# Mutating a minibinder against a (2Fe-2S)-binding protein

The target is a (2Fe-2S)-binding protein from an unclassified Ammoniphilus.

Target sequence: MKKKSLSVGSLKPGSKVKSPVPSPTNISIPKQPEQMDQSIRISQGQSHFSITPVKHTTLLSAALEQKQSVEYKCMKGTCGKCTVKVLDGQSLLSAPNQQENKKLDGALSQGYRLACQAVIS

Starting binder: PLEEIKRKVKEVKGKNKEEKIKMLEDMIKKYKKQGIDPEIYAYLRIAYFAVEDNDDDVAEWALNIIERILN

Backbone model:
């Protein structure tokens, strides 16, 4: 139980000014928001992966850095081997580009992407 | 329709390049019109483009995924 208000430590003790400390700034540093709490869930074939978003990287690059064994070959959007279905987190990915439209056509509307072309924002 | 796709995919794997391209193209046109599982549709397209580009590795990879979905 604290019978005294927190003091800012700037004035002499006699001044019991109740510092209008904003309720403890959060606990601690609000670092959690900078750490993206979301994950991007994808499937490829029968395999499922959860990838922590890394801004300004491709979905494939983030997956490989996180040791998720998503299959790929060219990384240029031309071969299609990096095709995945995005099960969750699609809003974190860039809009499909021309290569994805060519390869996937209407499957794009069902969440299919080329992981080497989809950029995490 | 799934049994038809399963048979055709097995048949495609034994064809030469020109026959693979024709069969895959016909399947893509047919199933785009009918509306099939978008995963199967996507991998049919990937297989088609891979055969066209002489990428046998990717073509087989895509066809194998379709077979596994349909097993």
């Amino acid at each position: 139980m604290k019978k005294k208000s927190l003091s800012v430590g700037s004035l002499k003790p006699g001044s019991k000014v109740k510092s209008p400390v904003p309720s403890p700034t959060n606990i601690s540093i609000p670092k959690q928001p900078e750490q993206m709490d979301q994950s991007i869930r994808i499937s490829q074939g029968q395999s499922h992966f959860s990838i922590t978003p890394v801004k300004h990287t491709t979905l494939l690059s983030a997956a490989l850095e996180q040791k998720q064994s998503v299959e790929y070959k060219c990384m240029k959007g031309t071969c299609g081997k990096c095709t995945v279905k995005v099960l969750d987190g699609q809003s974190l990915l860039s809009a499909p580009n021309q290569q994805e439209n060519k390869k996937l056509d209407g499957a794009l509307s069902q969440g299919y992407r080329l992981a080497c072309q989809a950029v995490i924002s | 329709p799934l049994e038809e796709i399963k048979r055709k995919v097995k048949e495609v794997k034994g064809k030469n390049k020109e026959e693979k391209i024709k069969m895959l193209e016909d399947m893509i046109k047919k199933y785009k019109k009918q509306g099939i599982d978008p995963e199967i549709y996507a991998y049919l397209r990937i297989a088609y483009f891979a055969v066209e580009d002489n990428d046998d590795d990717v073509a087989e990879w895509a066809l194998n995924i379709i077979e596994r979905i349909l097993n």

All structures and binding changes described here were computed by a predictive model rather than measured.

## Trial 1: Asn54→Asp

Asn54, in a binder loop, had no steady contact with the target. Predicted binding under Asn54→Asp was essentially preserved. The aspartate found no partner either, so its negative charge probably had little to act on. The starting design remained the running best.

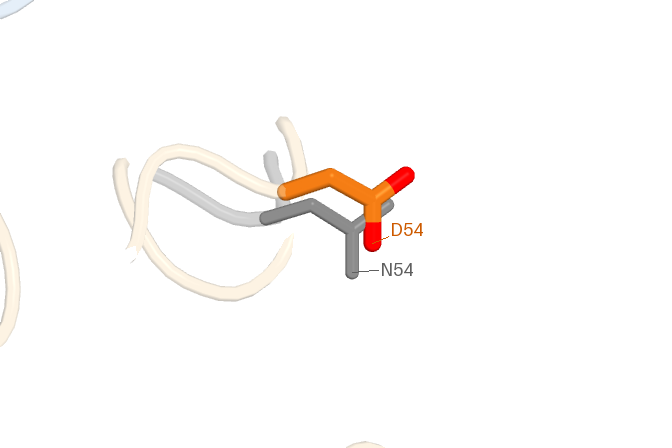
Asn54→Asp, with the old side chain in gray and the new one in orange; target residues, blue in other close-ups, are too distant to appear. Here and below, any dashes link polar atoms that lie close in one sampled model; the description keeps to bonds found in a majority of the models.

## Trial 2: Asp53→Ile

Asp53, in the binder's third helix, only grazed the target's Thr78. With isoleucine there, the design was predicted to bind about as tightly as the running best. Ile53 brushed Thr78 and Cys79, apparently too lightly for a hydrophobic side chain to pay off, and was not kept.

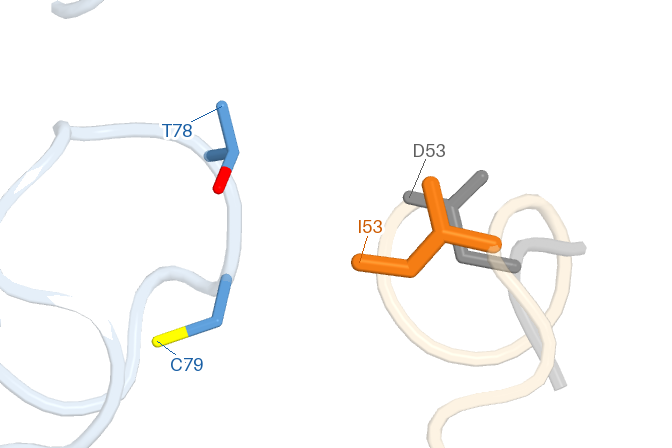
Asp53→Ile beside the target's Thr78 and Cys79.

## Trial 3: Arg45→Lys/Trp61→Tyr

The binder's Arg45, in helix 3, hydrogen-bonded to the backbone of the target's Lys102 and Lys103 and formed a salt bridge with Asp105. Trp61, in helix 4, lay against the target's Glu71 and Lys81 and hydrogen-bonded to Glu71.

The double change seemed to help predicted binding, and it became the running best. Lys45 kept the salt bridge and the bond to Lys102, but only rested against Lys103. Tyr61 kept the packing without the hydrogen bond. Elsewhere, the binder's Ala42 met the target's Tyr112, and its Lys32 lost a salt bridge to Asp105. These contacts did not explain the gain or show which mutation supplied it.

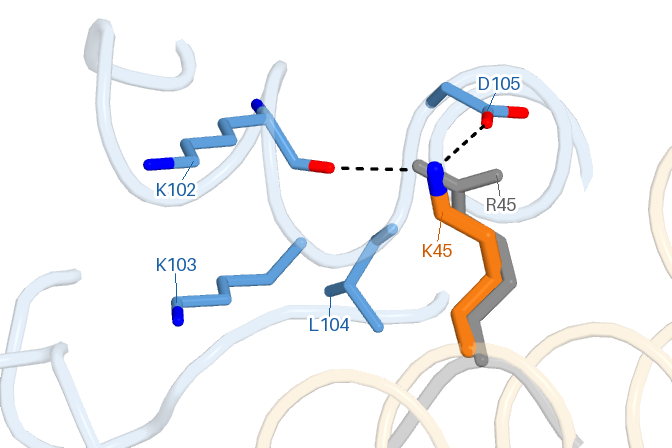
Arg45→Lys with target residues Lys102 through Asp105.

## Trial 4: Phe49→Met

Phe49, in binder helix 3, lay against Lys102 and Lys103 of a target helix. Predicted binding under Phe49→Met was severely impaired, and the model could not place the binder with confidence. Lysine's long hydrocarbon stem can rest on an aromatic ring, and flexible methionine may have been a poor substitute for that flat surface.

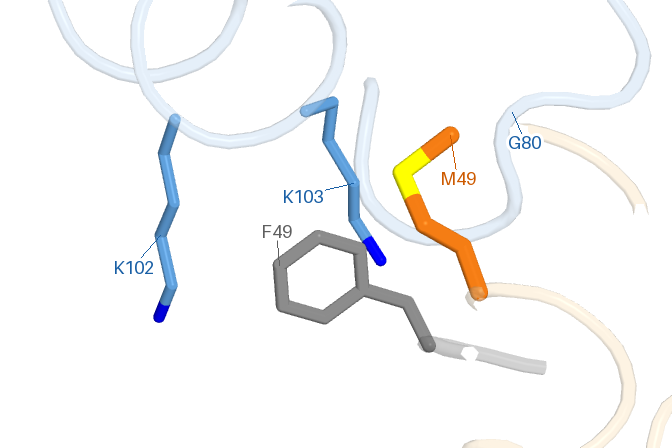
Phe49→Met near the target's Gly80, Lys102 and Lys103.

## Trial 5: Pro38→Val/Glu39→Ile

In the binder's helix 3, Pro38 and Glu39 both leaned on the target's Tyr112, and Pro38 also met Gln110. The variant was predicted to be a much looser binder than the running best, with no reliable docked structure. Valine and isoleucine both branch near the backbone and may have fitted poorly against the tyrosine, though either alone could have been responsible.

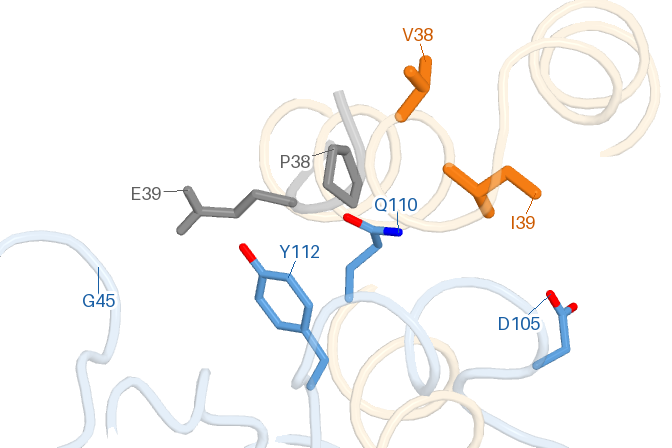
Pro38→Val/Glu39→Ile, overlaid on the earlier design's pose, with the target's Gly45, Asp105, Gln110 and Tyr112.

## Trial 6: Tyr43→Gln/Arg68→Asn

The binder's Tyr43, in helix 3, sat against Thr83 on a target strand, while Arg68, in helix 4, touched the target's Gln46. The change seemed to hurt predicted binding badly and left the binder's position uncertain. Both replacements were smaller and may have left gaps, but their effects could not be separated.

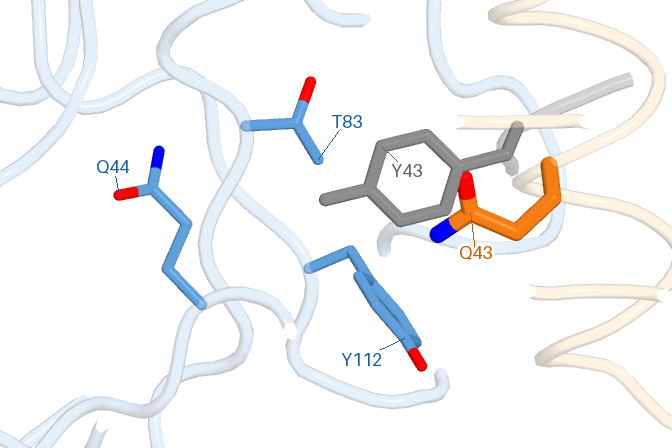
Tyr43→Gln near the target's Gln44, Thr83 and Tyr112.

## Trial 7: Ile46→Thr/Phe49→Asp

Along binder helix 3, Ile46 covered the target's Gly80, and Phe49 supported Lys102 and Lys103. Modelled binding under this pair was greatly weakened, and no convincing complex emerged. Aspartate might seem a natural partner for lysines, but the pair stripped away nonpolar surface that probably mattered more than charge.

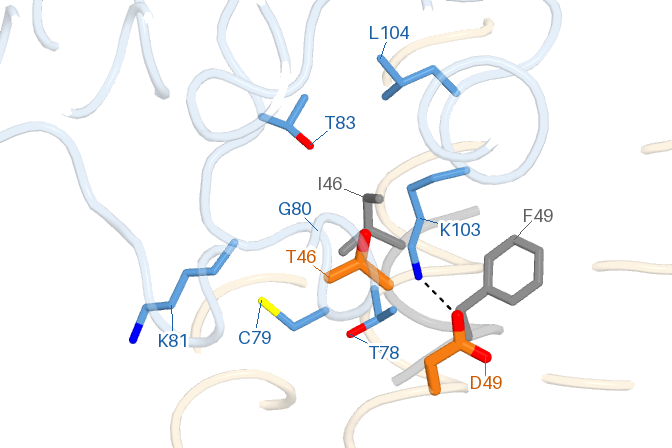
Ile46→Thr/Phe49→Asp with target residues including Gly80, Lys81, Thr83 and Lys103.

## Trial 8: Tyr41→Ala/Asp55→His

The binder's Tyr41, in helix 3, lay against the target's Asp105 and hydrogen-bonded to it. Asp55, in a binder loop, formed a salt bridge with the target's Lys73. This design was expected to bind far more loosely than the running best and had no dependable pose. Alanine lacks the ring and hydroxyl, and histidine the negative charge, so either loss could have been costly.

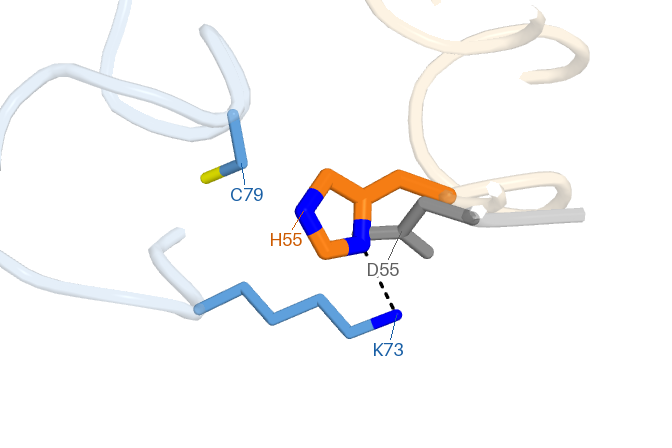
Asp55→His beside the target's Lys73 and Cys79.

## Trial 9: Lys45→Arg/Phe49→Val

The binder's Lys45 engaged the target's Asp105 and the Lys102 backbone, while Phe49 lay on Lys102 and Lys103. In the prediction, the change seemed to do heavy damage, leaving the docking unresolved. Arginine had docked well in the starting design, so suspicion fell on valine, the latest nonaromatic replacement for Phe49.

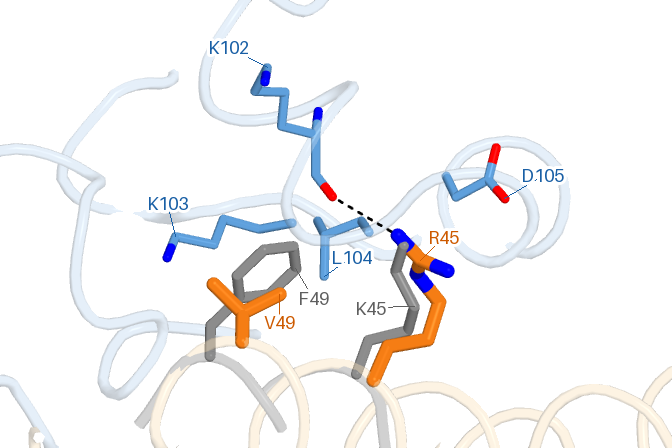
Lys45→Arg/Phe49→Val with target residues Lys102 through Asp105.

## Trial 10: Lys32→Glu/Tyr43→Leu

Lys32, in binder helix 2, now only skimmed the target's Asp105, and Tyr43 rested on the target's Thr83. Predicted binding under the pair was sharply reduced, with no trustworthy placement. Glutamate may have been repelled by Asp105, leucine may have failed to replace the ring, or both.

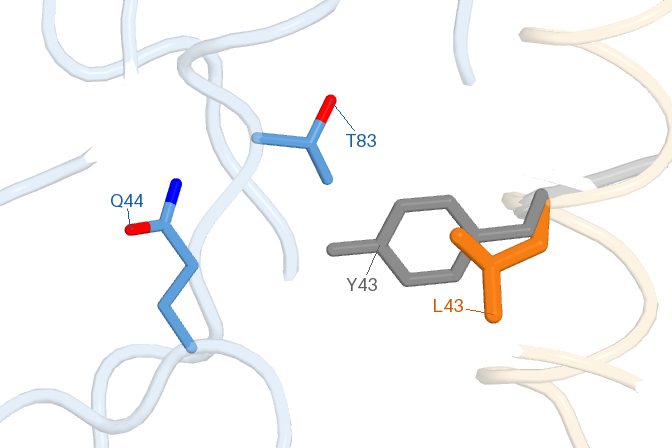
Tyr43→Leu, overlaid on the earlier design's pose, with the target's Gln44 and Thr83.

## Trial 11: Tyr61→Trp

The binder's Tyr61 sat against the target's Glu71 and Lys81. Restoring tryptophan gave a much looser predicted binder than the running best. Trp61 kept that packing and even regained its hydrogen bond to Glu71, so the contacts did not explain the drop. The comparison did isolate tyrosine as the preferred ring alongside Lys45, and Tyr61 stayed.

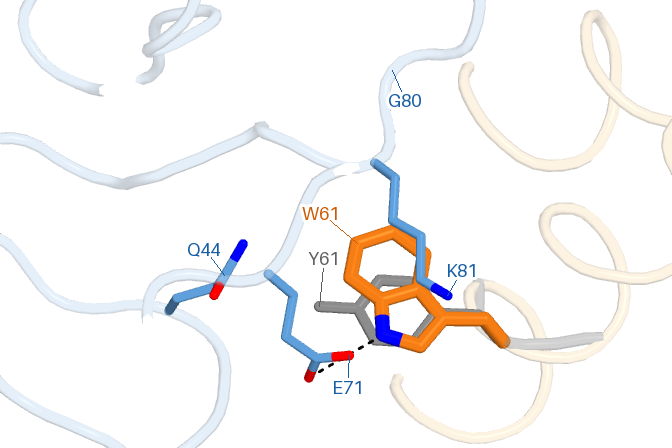
Tyr61→Trp with the target's Gln44, Glu71, Gly80 and Lys81.

## Trial 12: Tyr41→Phe

The binder's Tyr41 both touched and hydrogen-bonded to the target's Asp105. Removing just its hydroxyl seemed to hurt predicted binding greatly. Phe41 held no steady contact, and nearby packing shifted, with the binder's Pro38 and Ala42 leaving the target's Tyr112. The hydroxyl's bond to the carboxylate probably anchored this part of the helix.

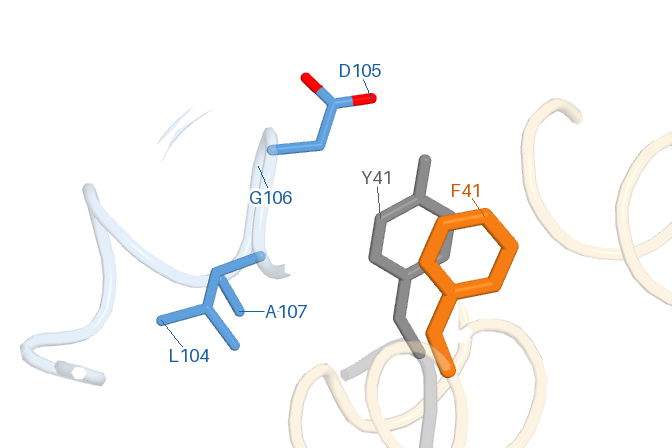
Tyr41→Phe beside target residues Leu104 through Ala107.

## Trial 13: Ile65→Met

Ile65, in binder helix 4, made only glancing contact with the target's Gly45. Predicted binding under Ile65→Met was improved, making this the new running best. Met65 brushed the target's Gln44 as well as Gly45. Its longer, unbranched chain may have suited this edge of the interface, although such faint contacts were a thin explanation.

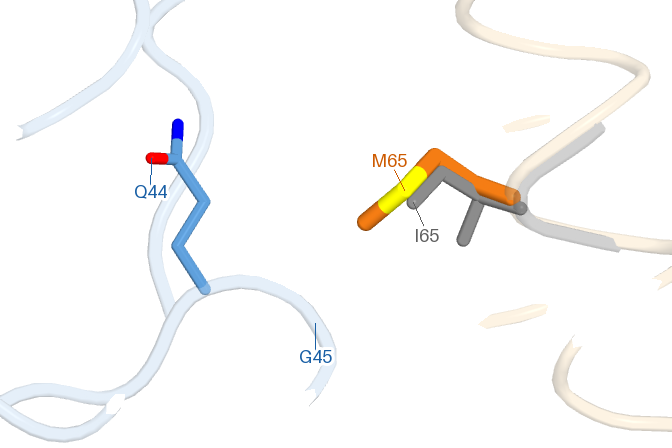
Ile65→Met next to the target's Gln44 and Gly45.

## Trial 14: Asp55→Tyr/Tyr61→Phe

The binder's Asp55 paired with the target's Lys73, and Tyr61 lay against Glu71 and Lys81. The resulting design was predicted to bind far less tightly than the running best and could not be docked with confidence. As in trial 8, losing the salt bridge at position 55 was a plausible cause, but the missing Tyr61 hydroxyl could also have mattered.

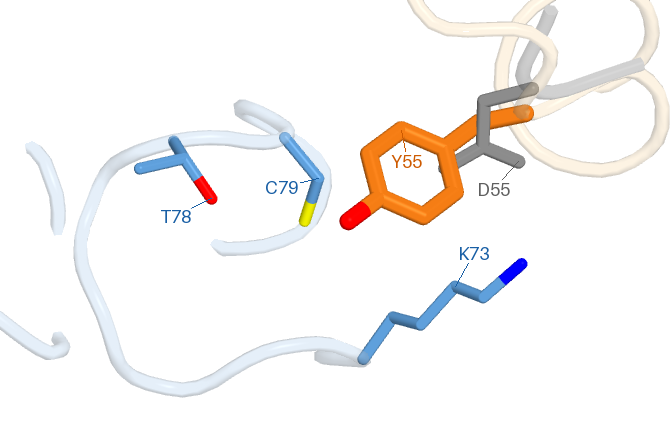
Asp55→Tyr near the target's Lys73, Thr78 and Cys79.

## Trial 15: Arg68→Asp

By this point the binder's Arg68 was only just in reach of the target's Gln46. Reversing its charge seemed to do almost nothing to predicted binding, and the mutation was not kept. Asp68 had no lasting contact. This tolerance suggested that Tyr43→Gln was the more damaging half of trial 6.

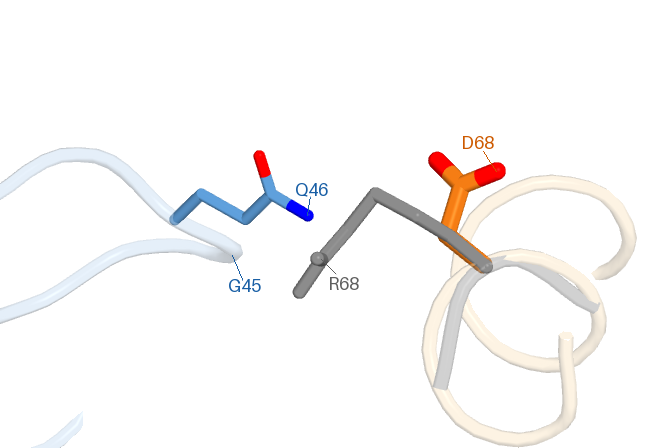
Arg68→Asp near the target's Gly45 and Gln46.

## Trial 16: Lys45→Arg

The binder's Lys45 held a salt bridge to the target's Asp105, hydrogen-bonded to the Lys102 backbone and rested on Lys103. Predicted binding under Lys45→Arg was improved, and this became the running best.

Arg45 kept those bonds and restored the one to the Lys103 backbone, while the binder's Val58 gained contact with the target's Lys73. Arginine's broad guanidinium group can probably bridge neighboring carbonyls better than lysine's amine. The result also pointed to Tyr61 as the source of the gain in trial 3, and to Val49 as the problem in trial 9.

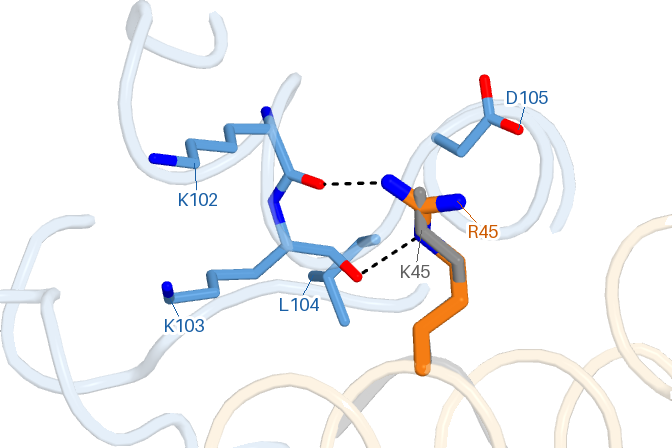
Lys45→Arg with target residues Lys102 through Asp105.

## The final design

The best design overall: PLEEIKRKVKEVKGKNKEEKIKMLEDMIKKYKKQGIDPEIYAYLRIAYFAVEDNDDDVAEYALNMIERILN

It differed from the start only by Trp61→Tyr/Ile65→Met, yet was predicted to bind far better, with a confidently modelled interface.

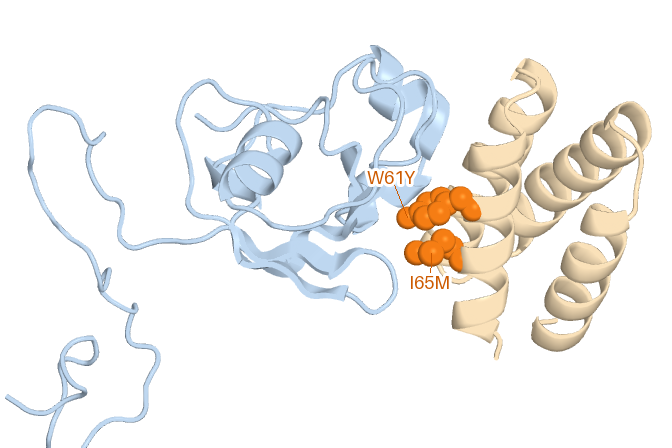
The final complex, with the target in pale blue, the binder in pale orange and side chains that differ from the start as orange spheres.

## What this target wants

The predictions favor a binder that surrounds the target's Asp105 with hydrogen-bond donors and positive charge: tyrosine at position 41, arginine at 45 and, less certainly, lysine at 32. They also favor phenylalanine at 49 against the target's Lys102 and Lys103, tyrosine at 61 against Glu71 and Lys81, and methionine at 65 near Gln44 and Gly45.

Other preferences are more tentative, resting on paired mutations or contacts alone. The binder's Asp55 and Asp57 complement the target's Lys73, with Asp57 also reaching Lys81. Nonpolar Ile46 and Val58 cover the target's loop around Gly80, Pro38 and Glu39 fit against its Tyr112, and Tyr43 appears worth keeping.

The predictions argue against removing the hydroxyl at 41, replacing the ring at 49, returning to tryptophan at 61 and, probably, giving up the negative charge at 55. Binder positions 53, 54 and 68 tolerated the single changes tried but offered no predicted gain.